# Side-chain swaps in a minibinder against a Catellatospora phosphatase-domain protein

The starting design is a 90-residue minibinder that lays two helices against a mostly loop-built surface of its target, a tyrosine-specific protein phosphatase domain-containing protein from Catellatospora. All structures and binding effects here are computed predictions, not measurements.

Target sequence: MPTTAYVVVWPAPGRLAVMPRPEGGERLADEMANLRGNGVDVVVSALTAPENDALGLRGEDEAVRAAGMRFVSFPIPDFGVPDFAAYRELTGRLAEEVAEGRFVLVHCRGGIGRATVVAGGVLIRLGASAADAVAAIGAARGIPGPETEPQRAILARLAGLAGPR

Starting binder: QKLTPEEKEKNKEAYEELQNTALALARLLHPAMQSADPEIRKKAEEVKKKAMKLSYDAQDNDFAGGEVDPTEYQKEMEKVKAEAEAVAAQ

Predicted structure:
Amino acid sequence: MPTTAYVVVWPAPGRLAVMPRPEGGERLADEMANLRGNGVDVVVSALTAPENDALGLRGEDEAVRAAGMRFVSFPIPDFGVPDFAAYRELTGRLAEEVAEGRFVLVHCRGGIGRATVVAGGVLIRLGASAADAVAAIGAARGIPGPETEPQRAILARLAGLAGPR
Amino acid sequence: QKLTPEEKEKNKEAYEELQNTALALARLLHPAMQSADPEIRKKAEEVKKKAMKLSYDAQDNDFAGGEVDPTEYQKEMEKVKAEAEAVAAQ
């Protein structure tokens, strides 16, 4: 069975989803064809290179592109956070994709921690509060995220860009 | 050494149960993760992390075809469940 993508309910021209890691190896092409068949335009992976190796996902970039989608690699350490400047840039670019009507899918290992950091950032860049972004993603996934205090803090930091440092 | 298809399917059912248990424990711990007491929040995060790591291993074992014996994972999840219930009771 294909890995379940959890579409976030948010008012926007495009769509946003979170997902656990796709099945790797010989099933990877089928996973990507399924995502494209559901209308996904952009796949974002928060997995690290060692995780990709262990999970049979070294070929994910090629498989995503072969299915007609765009691939974005944005590695975040498990239970960790990315560099803030890079995070702000990425979430802004992904928010533009969604605002222009495209369907962005974000996965990590479980679709709960790192995926919420990225997808939550996209919603924040679309105008959500950090609390509303987290709630919308948690409702879609069925489990509250993100997983750690630093992950909560980076979302709050992004939401407060005009506030105190 | 090789498991029958029936034995692999039974293992996959156990992996699914482990994943469902982890989801239930994450929901159970949610109020504690919002506690005013930072020690309760920290403990709730630690226990949720343990539960979710077991769930990820269960998913990986399912994708690998059901060959991994779930018994040690089930024993560890019982310990994590007891910890979660203790934290939630605070």
């Amino acid at each position: 069975m294909p890995t379940t993508a959890y579409v976030v309910v948010w008012p926007a021209p495009g769509r946003l989803a979170v997902m656990p890691r796709p099945e790797g190896g010989e099933r990877l092409a089928d996973e990507m064809a399924n995502l494209r068949g559901n209308g996904v335009d952009v796949v974002v992976s928060a997995l690290t290179a060692p995780e990709n190796d262990a999970l049979g996902l070294r070929g994910e970039d090629e498989a995503v592109r072969a299915a007609g989608m765009r691939f974005v690699s944005f590695p975040i350490p498990d239970f960790g956070v990315p560099d803030f400047a890079a995070y702000r840039e990425l979430t802004g670019r992904l928010a533009e994709e969604v605002a222009e009507g495209r369907f962005v899918l974000v996965h990590c290992r479980g679709g709960i921690g790192r995926a919420t950091v990225v997808a939550g950032g996209v919603l924040i860049r679309l105008g959500a509060s950090a609390a509303d972004a987290v709630a919308a993603i948690g409702a879609a996934r069925g489990i509250p995220g993100p997983e750690t205090e630093p992950q909560r803090a980076i979302l709050a930091r992004l939401a407060g860009l005009a506030g105190p440092r | 050494q090789k498991l029958t298809p029936e034995e692999k399917e039974k293992n996959k059912e156990a992996y699914e149960e482990l994943q469902n248990t982890a989801l239930a424990l994450a929901r159970l711990l949610h109020p504690a993760m919002q506690s005013a007491d930072p020690e309760i929040r920290k403990k709730a995060e630690e226990v949720k992390k343990k539960a979710m790591k077991l769930s990820y291993d269960a998913q990986d074992n399912d994708f690998a075809g059901g060959e991994v014996d779930p018994t040690e994972y089930q024993k560890e999840m019982e310990k994590v469940k007891a910890e979660a219930e203790a934290v939630a009771a605070q």

On the binder's helix 1, L23 and H30 rest against target I143 and P144, while R27 hydrogen-bonds to the backbone of target G142. On helix 2, R41 and E45 form salt bridges with target E149 and R152, K48 bonds to the backbone of target P144, and K49 and K53 lean on target F79. Farther along, binder Y56 meets target R109, G110 and E147, D60 pairs with target R21 and R109, and F63 covers target R21 and E23.

Each variant is made from, and compared with, the best design so far, called the template. Swaps always refer to binder residues.

## L23I/R41K/Y56Q/D60T

Carrying L23I/R41K/Y56Q/D60T, the binder is predicted to bind far worse than the starting design. No reliable pose emerges, so only the old contacts offer clues. D60T removes the charge that pairs with target R21 and R109, and Y56Q removes the ring lying on target R109 and G110. The other swaps also alter contact residues, so none can be singled out.

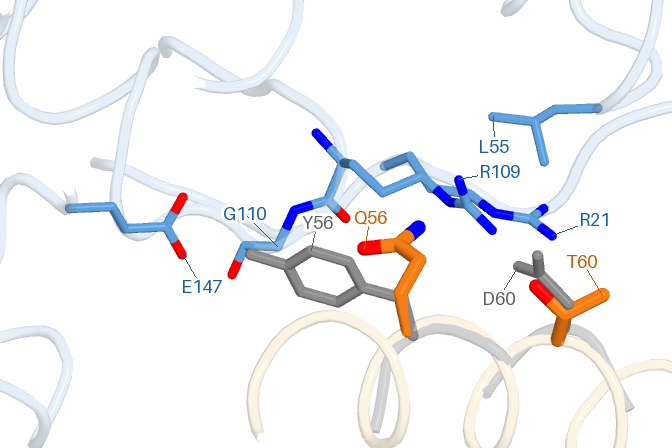
Y56Q and D60T are laid onto the earlier pose near target R21, R109, G110 and E147, with old side chains gray, new ones orange and target residues blue. Throughout, dashed lines are the polar contacts of just the one model drawn; the discussion ignores those that don't recur across predictions.

## K48Y

The K48Y variant probably binds far more strongly. Lysine's hydrogen bond to the backbone of target P144 gives way to a tyrosine that lies against target F79 and E147 and hydrogen-bonds to E147. A broad ring with a polar tip seems well suited to these aromatic and acidic neighbors.

Elsewhere, binder M33 and Y56 gain backbone hydrogen bonds with target R152 and R109. Binder E45 loses both its bond to the backbone of target E149 and its close approach to that residue's like charge. This variant becomes the template.

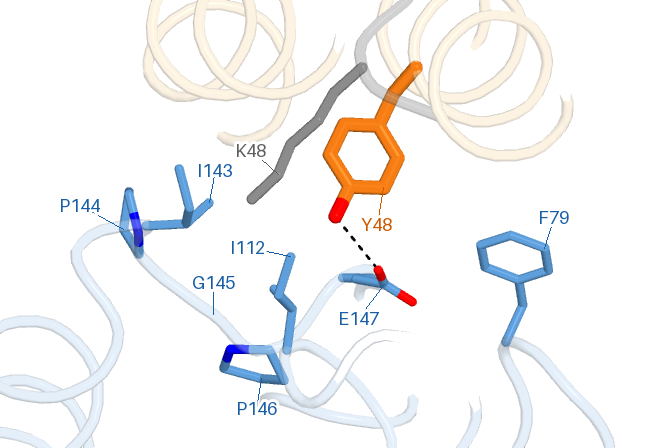
K48Y is shown with target F79, P144 and E147.

## M33K

Taken on its own, M33K appears to favor binding in the prediction. On helix 1, methionine rests on target E147 and has a backbone hydrogen bond with target R152. Lysine instead bonds to the backbone of E147. That polar contact may outweigh the cost of bringing a positive charge near R152. The template now carries K48Y/M33K.

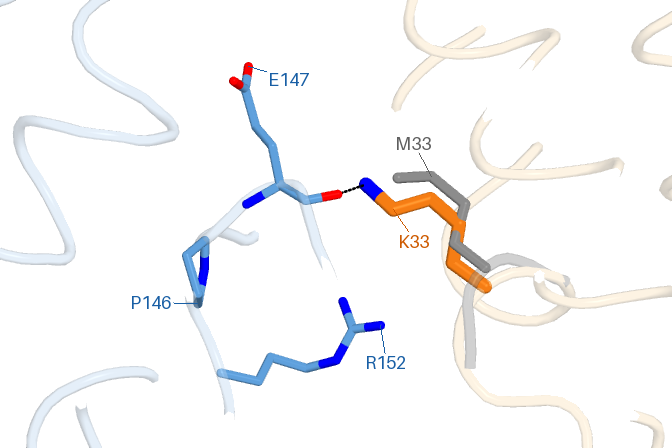
M33K is shown with target P146, E147 and R152.

## N20R/L28K/K53Y/Q59E

Let's talk about N20R/L28K/K53Y/Q59E. It is predicted to help binding. On helix 2, Q59 only grazes the target, whereas E59 forms salt bridges with target R21 and R109, joining binder D60 at this positive patch. K53 has no stable contact in the template, but Y53 settles against target F79.

Positions 20 and 28 make no lasting contact before or after. The helix 2 swaps are therefore the likelier contributors, though neither is tested alone. All four enter the template.

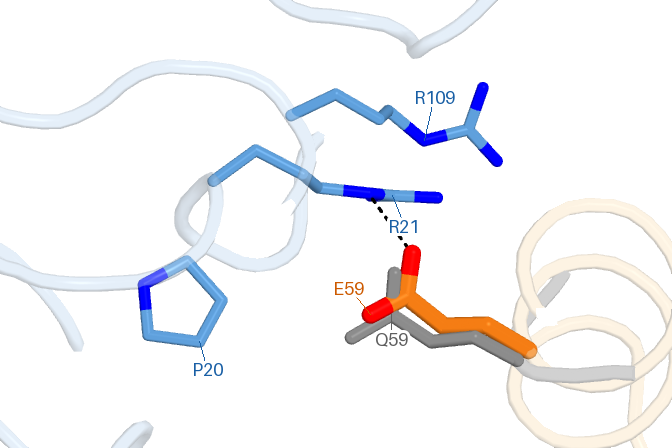
Q59E is shown with target P20, R21 and R109.

## L29I/H30D/K33L/K49N

With L29I/H30D/K33L/K49N present, the binder's hold is expected to loosen greatly, and the complex cannot be modelled with confidence. In the template, H30 touches target P144, K33 bonds to the backbone of target E147, and K49 lies along target F79, while L29 has no stable contact. Leucine cannot make lysine's side-chain hydrogen bond, and the smaller aspartate and asparagine may give up packing.

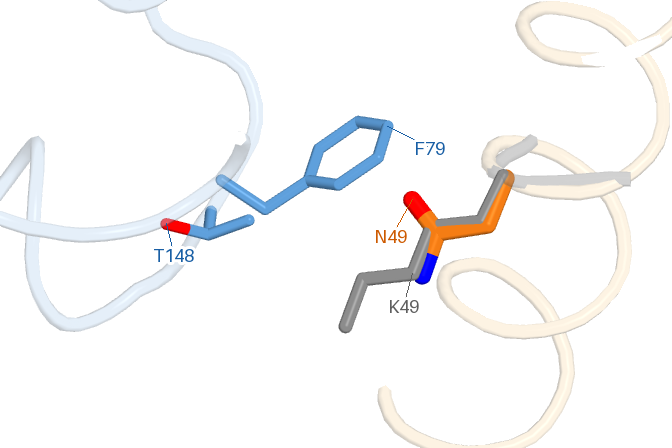
K49N is laid onto the earlier pose beside target F79 and T148.

## E45V/Y48R/Y56F/F63D

Grafting E45V/Y48R/Y56F/F63D onto the template sharply loosens its predicted grip. R48 makes a salt bridge with target E147 and bonds to the backbone of P144, but loses tyrosine's packing on target F79. V45 drops the bond to the backbone of target E149, and D63 replaces ring packing with a negative charge beside target E23. F56 retains the contacts with target R109. New hydrogen bonds from binder K33 and Y53 evidently do not compensate for the losses.

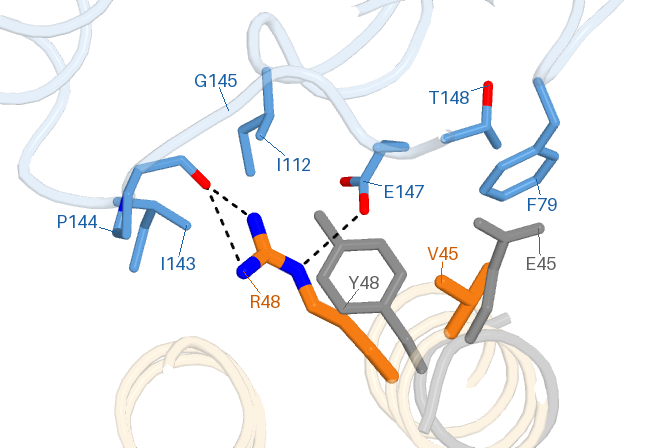
Y48R and E45V are shown with target F79, P144, E147 and T148.

## K8R/H30Y/K33M/F63E

Carrying K8R/H30Y/K33M/F63E, the binder is computed to bind worse than the template. Y30 adds hydrogen bonds to the backbone of target G145 and P146, and position 8 stays out of the interface. E63 gains a salt bridge with target R21 but sits near the like charge of target E23. That repulsion and the reversal of the favorable M33K swap could each contribute to the decline.

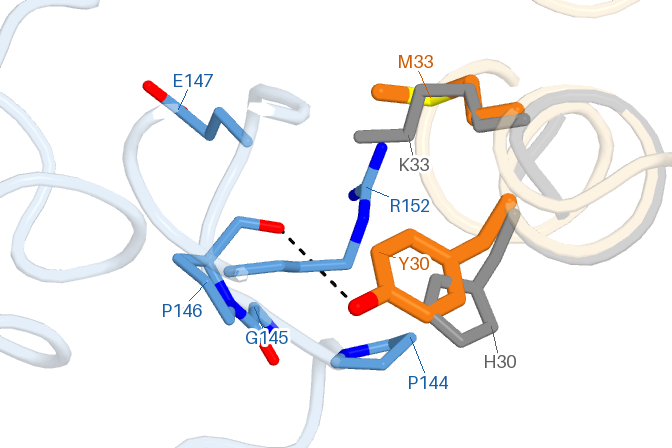
H30Y and K33M are shown with target P144 through E147 and R152.

## Y48E

The Y48E variant probably binds far less strongly. The packing on target F79 and E147 and the hydrogen bond to E147 disappear, and a carboxylate now sits near that acidic residue. Binder K33 and E45 also come close to like charges on the target. Lost packing plus repulsion is a plausible explanation.

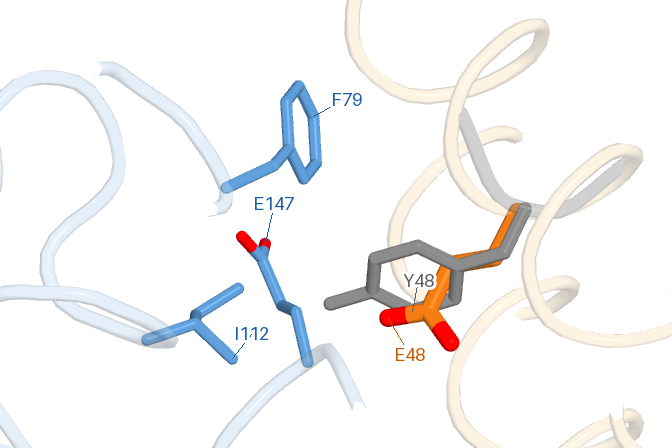
Y48E is shown with target F79, I112 and E147.

## F63Q

Taken on its own, F63Q appears neutral for predicted binding. Phenylalanine rests against target R21 and E23, while glutamine hydrogen-bonds to R21 and still touches E23. The polar contact seems to offset the lost ring, suggesting that this position need not be aromatic. The template keeps F63.

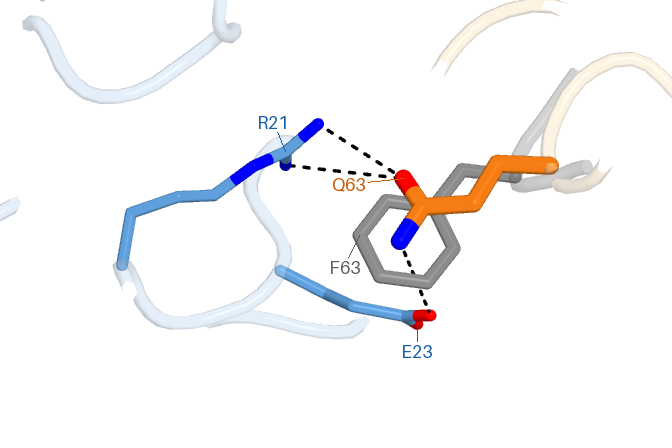
F63Q is shown with target R21 and E23.

## K33E

Let's talk about K33E. It is predicted to hurt binding. Lysine donates a hydrogen bond to the backbone of target E147, whereas glutamate finds no lasting partner. Neither a carboxylate nor methionine's side chain can donate that bond, which may be why both fare worse here than lysine.

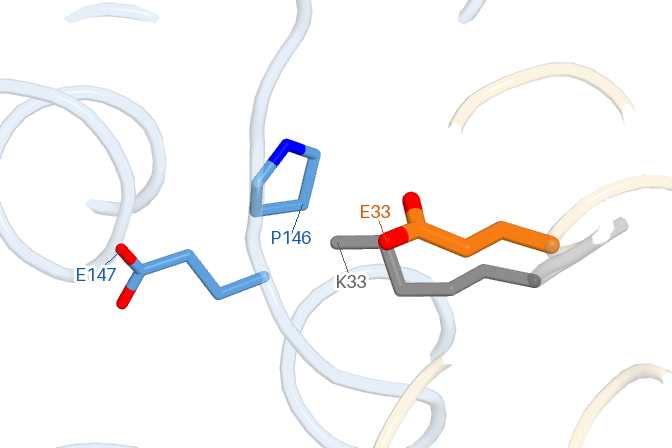
K33E is shown with target P146 and E147.

## E45H/M52W/Y53W/Y56Q

Once E45H/M52W/Y53W/Y56Q is present, the binder's hold is expected to weaken greatly. There is no trustworthy pose to inspect. M52 only brushes target F79 and E147, and Y53 already lies on F79, so tryptophans at both positions might crowd the site. The other swaps put at risk the contacts of E45 with target T148 and E149 and of Y56 with target R109.

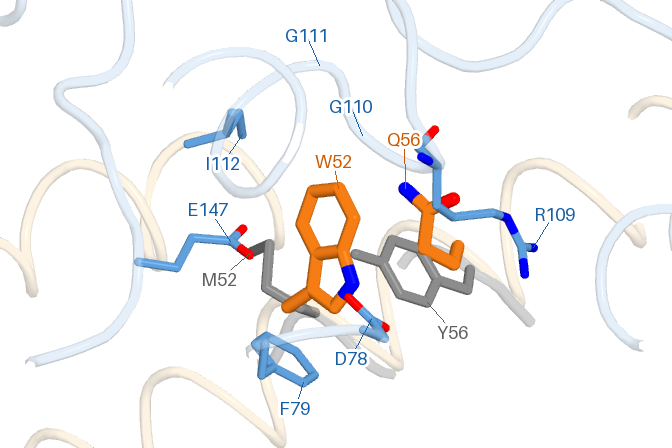
M52W and Y56Q are laid onto the earlier pose near target F79, R109, G110 and E147.

## R27W/E45H/K49V/Y53R

Grafting R27W/E45H/K49V/Y53R onto the template greatly loosens its modelled grip. W27 keeps arginine's contacts with target G142 and I143 and adds P144, and V49 still touches target F79. However, H45 loses the bond to the backbone of target E149 and only skims T148, while R53 hardly reaches target F79. These losses on helix 2 are the more plausible causes.

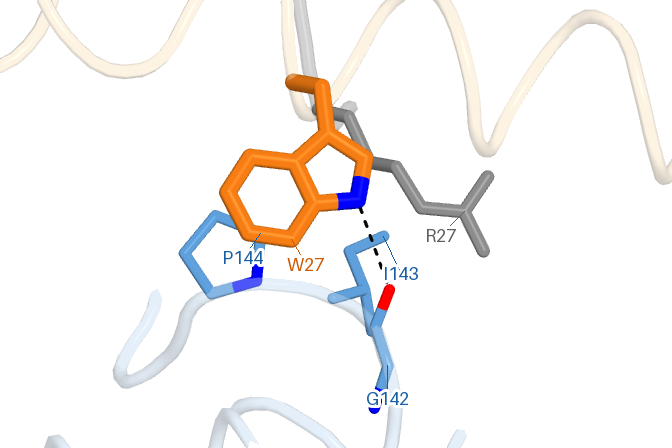
R27W is shown with target G142, I143 and P144.

## R27N/Q34R/Y48F/D60R

Carrying R27N/Q34R/Y48F/D60R, the binder is predicted to bind far worse, and its placement is uncertain. Judging from the template, D60R points a positive charge at target R21 and R109, and Q34R may do likewise at target R152. Y48F removes the hydroxyl available to target E147, and R27N shortens the reach toward target G142. With so much changed, the value of that hydroxyl alone remains unknown.

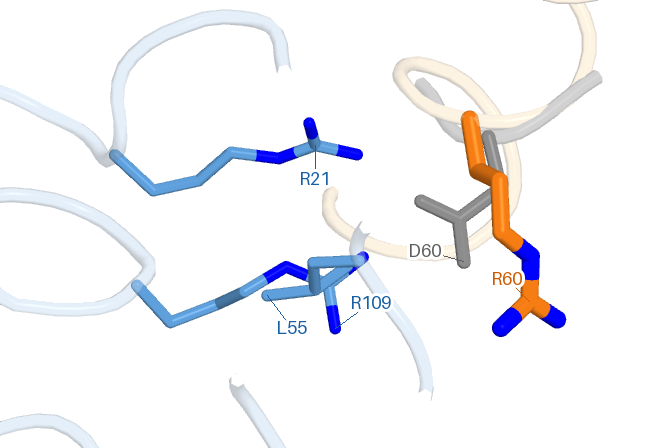
D60R is laid onto the earlier pose near target R21, L55 and R109.

## Y48K

The Y48K variant probably binds far less strongly. Restoring the original lysine recovers the bond to the backbone of target P144 and gives packing and a salt bridge with target E147. Binder K33 and E45 gain salt bridges too, although K33 nears the positive target R152. What position 48 no longer touches is target F79. Since either charge fares badly here, tyrosine's fit against both F79 and E147 seems to matter more than charge pairing.

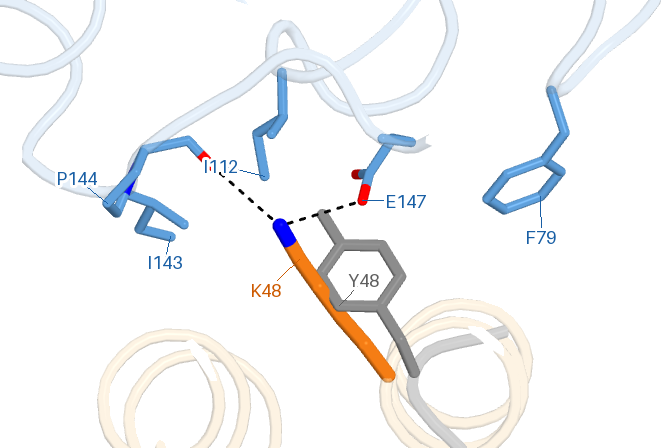
Y48K is shown with target F79, P144 and E147.

## R27L

By itself, R27L appears to leave predicted binding about the same. Leucine gives up the hydrogen bond to the backbone of target G142, keeps the contact with I143 and adds one with P144. Extra nonpolar packing plausibly balances the lost bond. The template keeps R27.

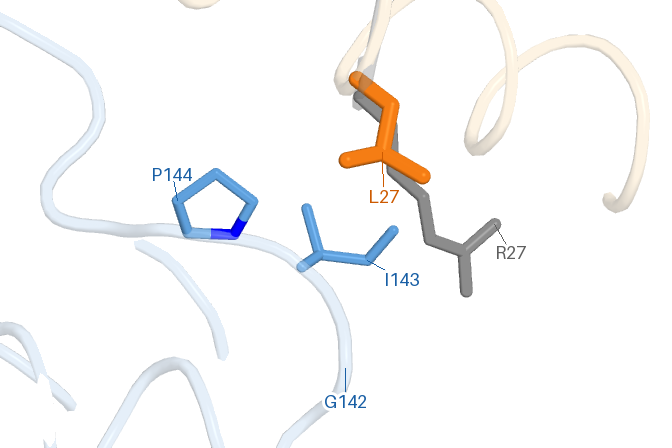
R27L is shown with target G142, I143 and P144.

## K33I/R41K/E45M/F63Y

Now consider K33I/R41K/E45M/F63Y. It is computed to hurt binding. K41 preserves the salt bridge with target E149, and Y63 preserves the packing on target R21 and E23. I33 and M45, however, lose the hydrogen bonds to the backbone of target E147 and E149. Those losses may explain the result, even though I33 gains a backbone hydrogen bond with target R152.

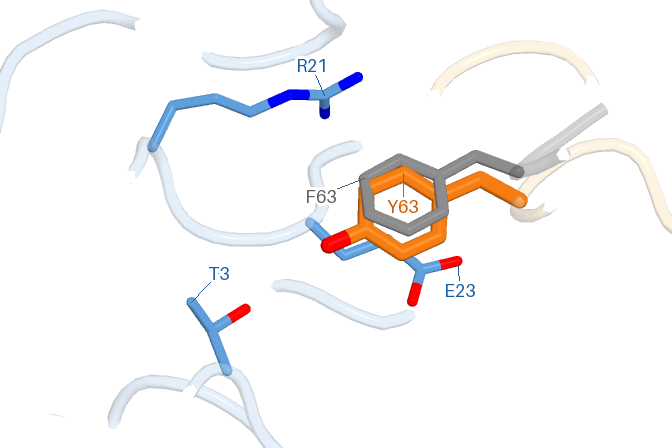
F63Y is shown with target T3, R21 and E23.

## A26L/R27A/Y48R/F63L

Provided A26L/R27A/Y48R/F63L is present, the binder's hold is expected to loosen greatly. L26 gains packing on target I143, but A27 loses its hold on that loop, and L63 retains target E23 without R21. R48 again pairs with target E147 while leaving F79. This agrees with the single swaps at position 48, though the other changes may share responsibility.

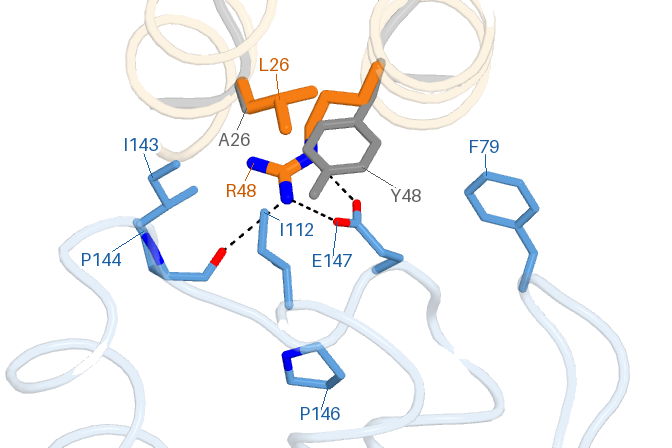
Y48R and A26L are shown with target F79, I143, P144 and E147.

## The final design and what this target wants

The best design carries N20R/L28K/M33K/K48Y/K53Y/Q59E. It has a confidently modelled interface and is predicted to bind far better than the start.

Final binder: QKLTPEEKEKNKEAYEELQRTALALARKLHPAKQSADPEIRKKAEEVYKKAMYLSYDAEDNDFAGGEVDPTEYQKEMEKVKAEAEAVAAQ

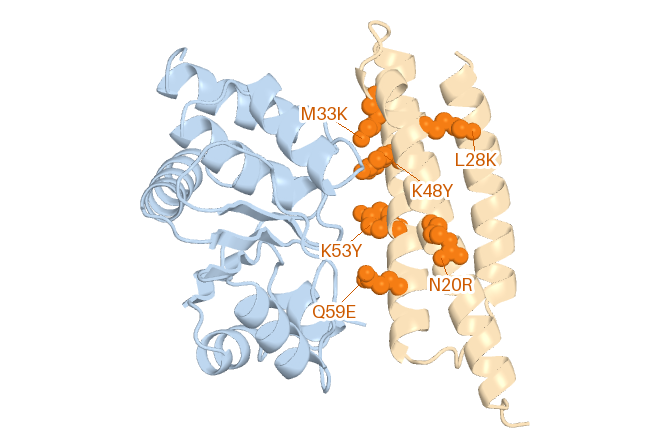
The final complex shows the target in pale blue and the binder in pale orange, with side chains that differ from the start as orange spheres.

The predictions most clearly favor tyrosine at binder position 48, against target F79 and E147, and lysine at 33, donating a hydrogen bond to the target backbone. Single swaps support both.

Contacts and grouped swaps suggest the rest. The favored binder offers acidic side chains at 59 and 60 to target R21 and R109, a ring at 56 to R109, and K49 and Y53 to target F79. It meets target E149 with a positive residue at 41 and a backbone-binding glutamate at 45, while L23 and H30 cover target I143 and P144. There is some latitude at 27, which accepts leucine, and at 63, which accepts glutamine.

The predictions disfavor lysine or glutamate at 48 and glutamate or methionine at 33. With less certainty, they also argue against arginine at 48, an acid at 63 beside target E23, glutamine at 56, and removing the acids at 45 or 60. Above all, they favor keeping the ring that packs between target F79 and E147, even when a salt bridge is available in its place.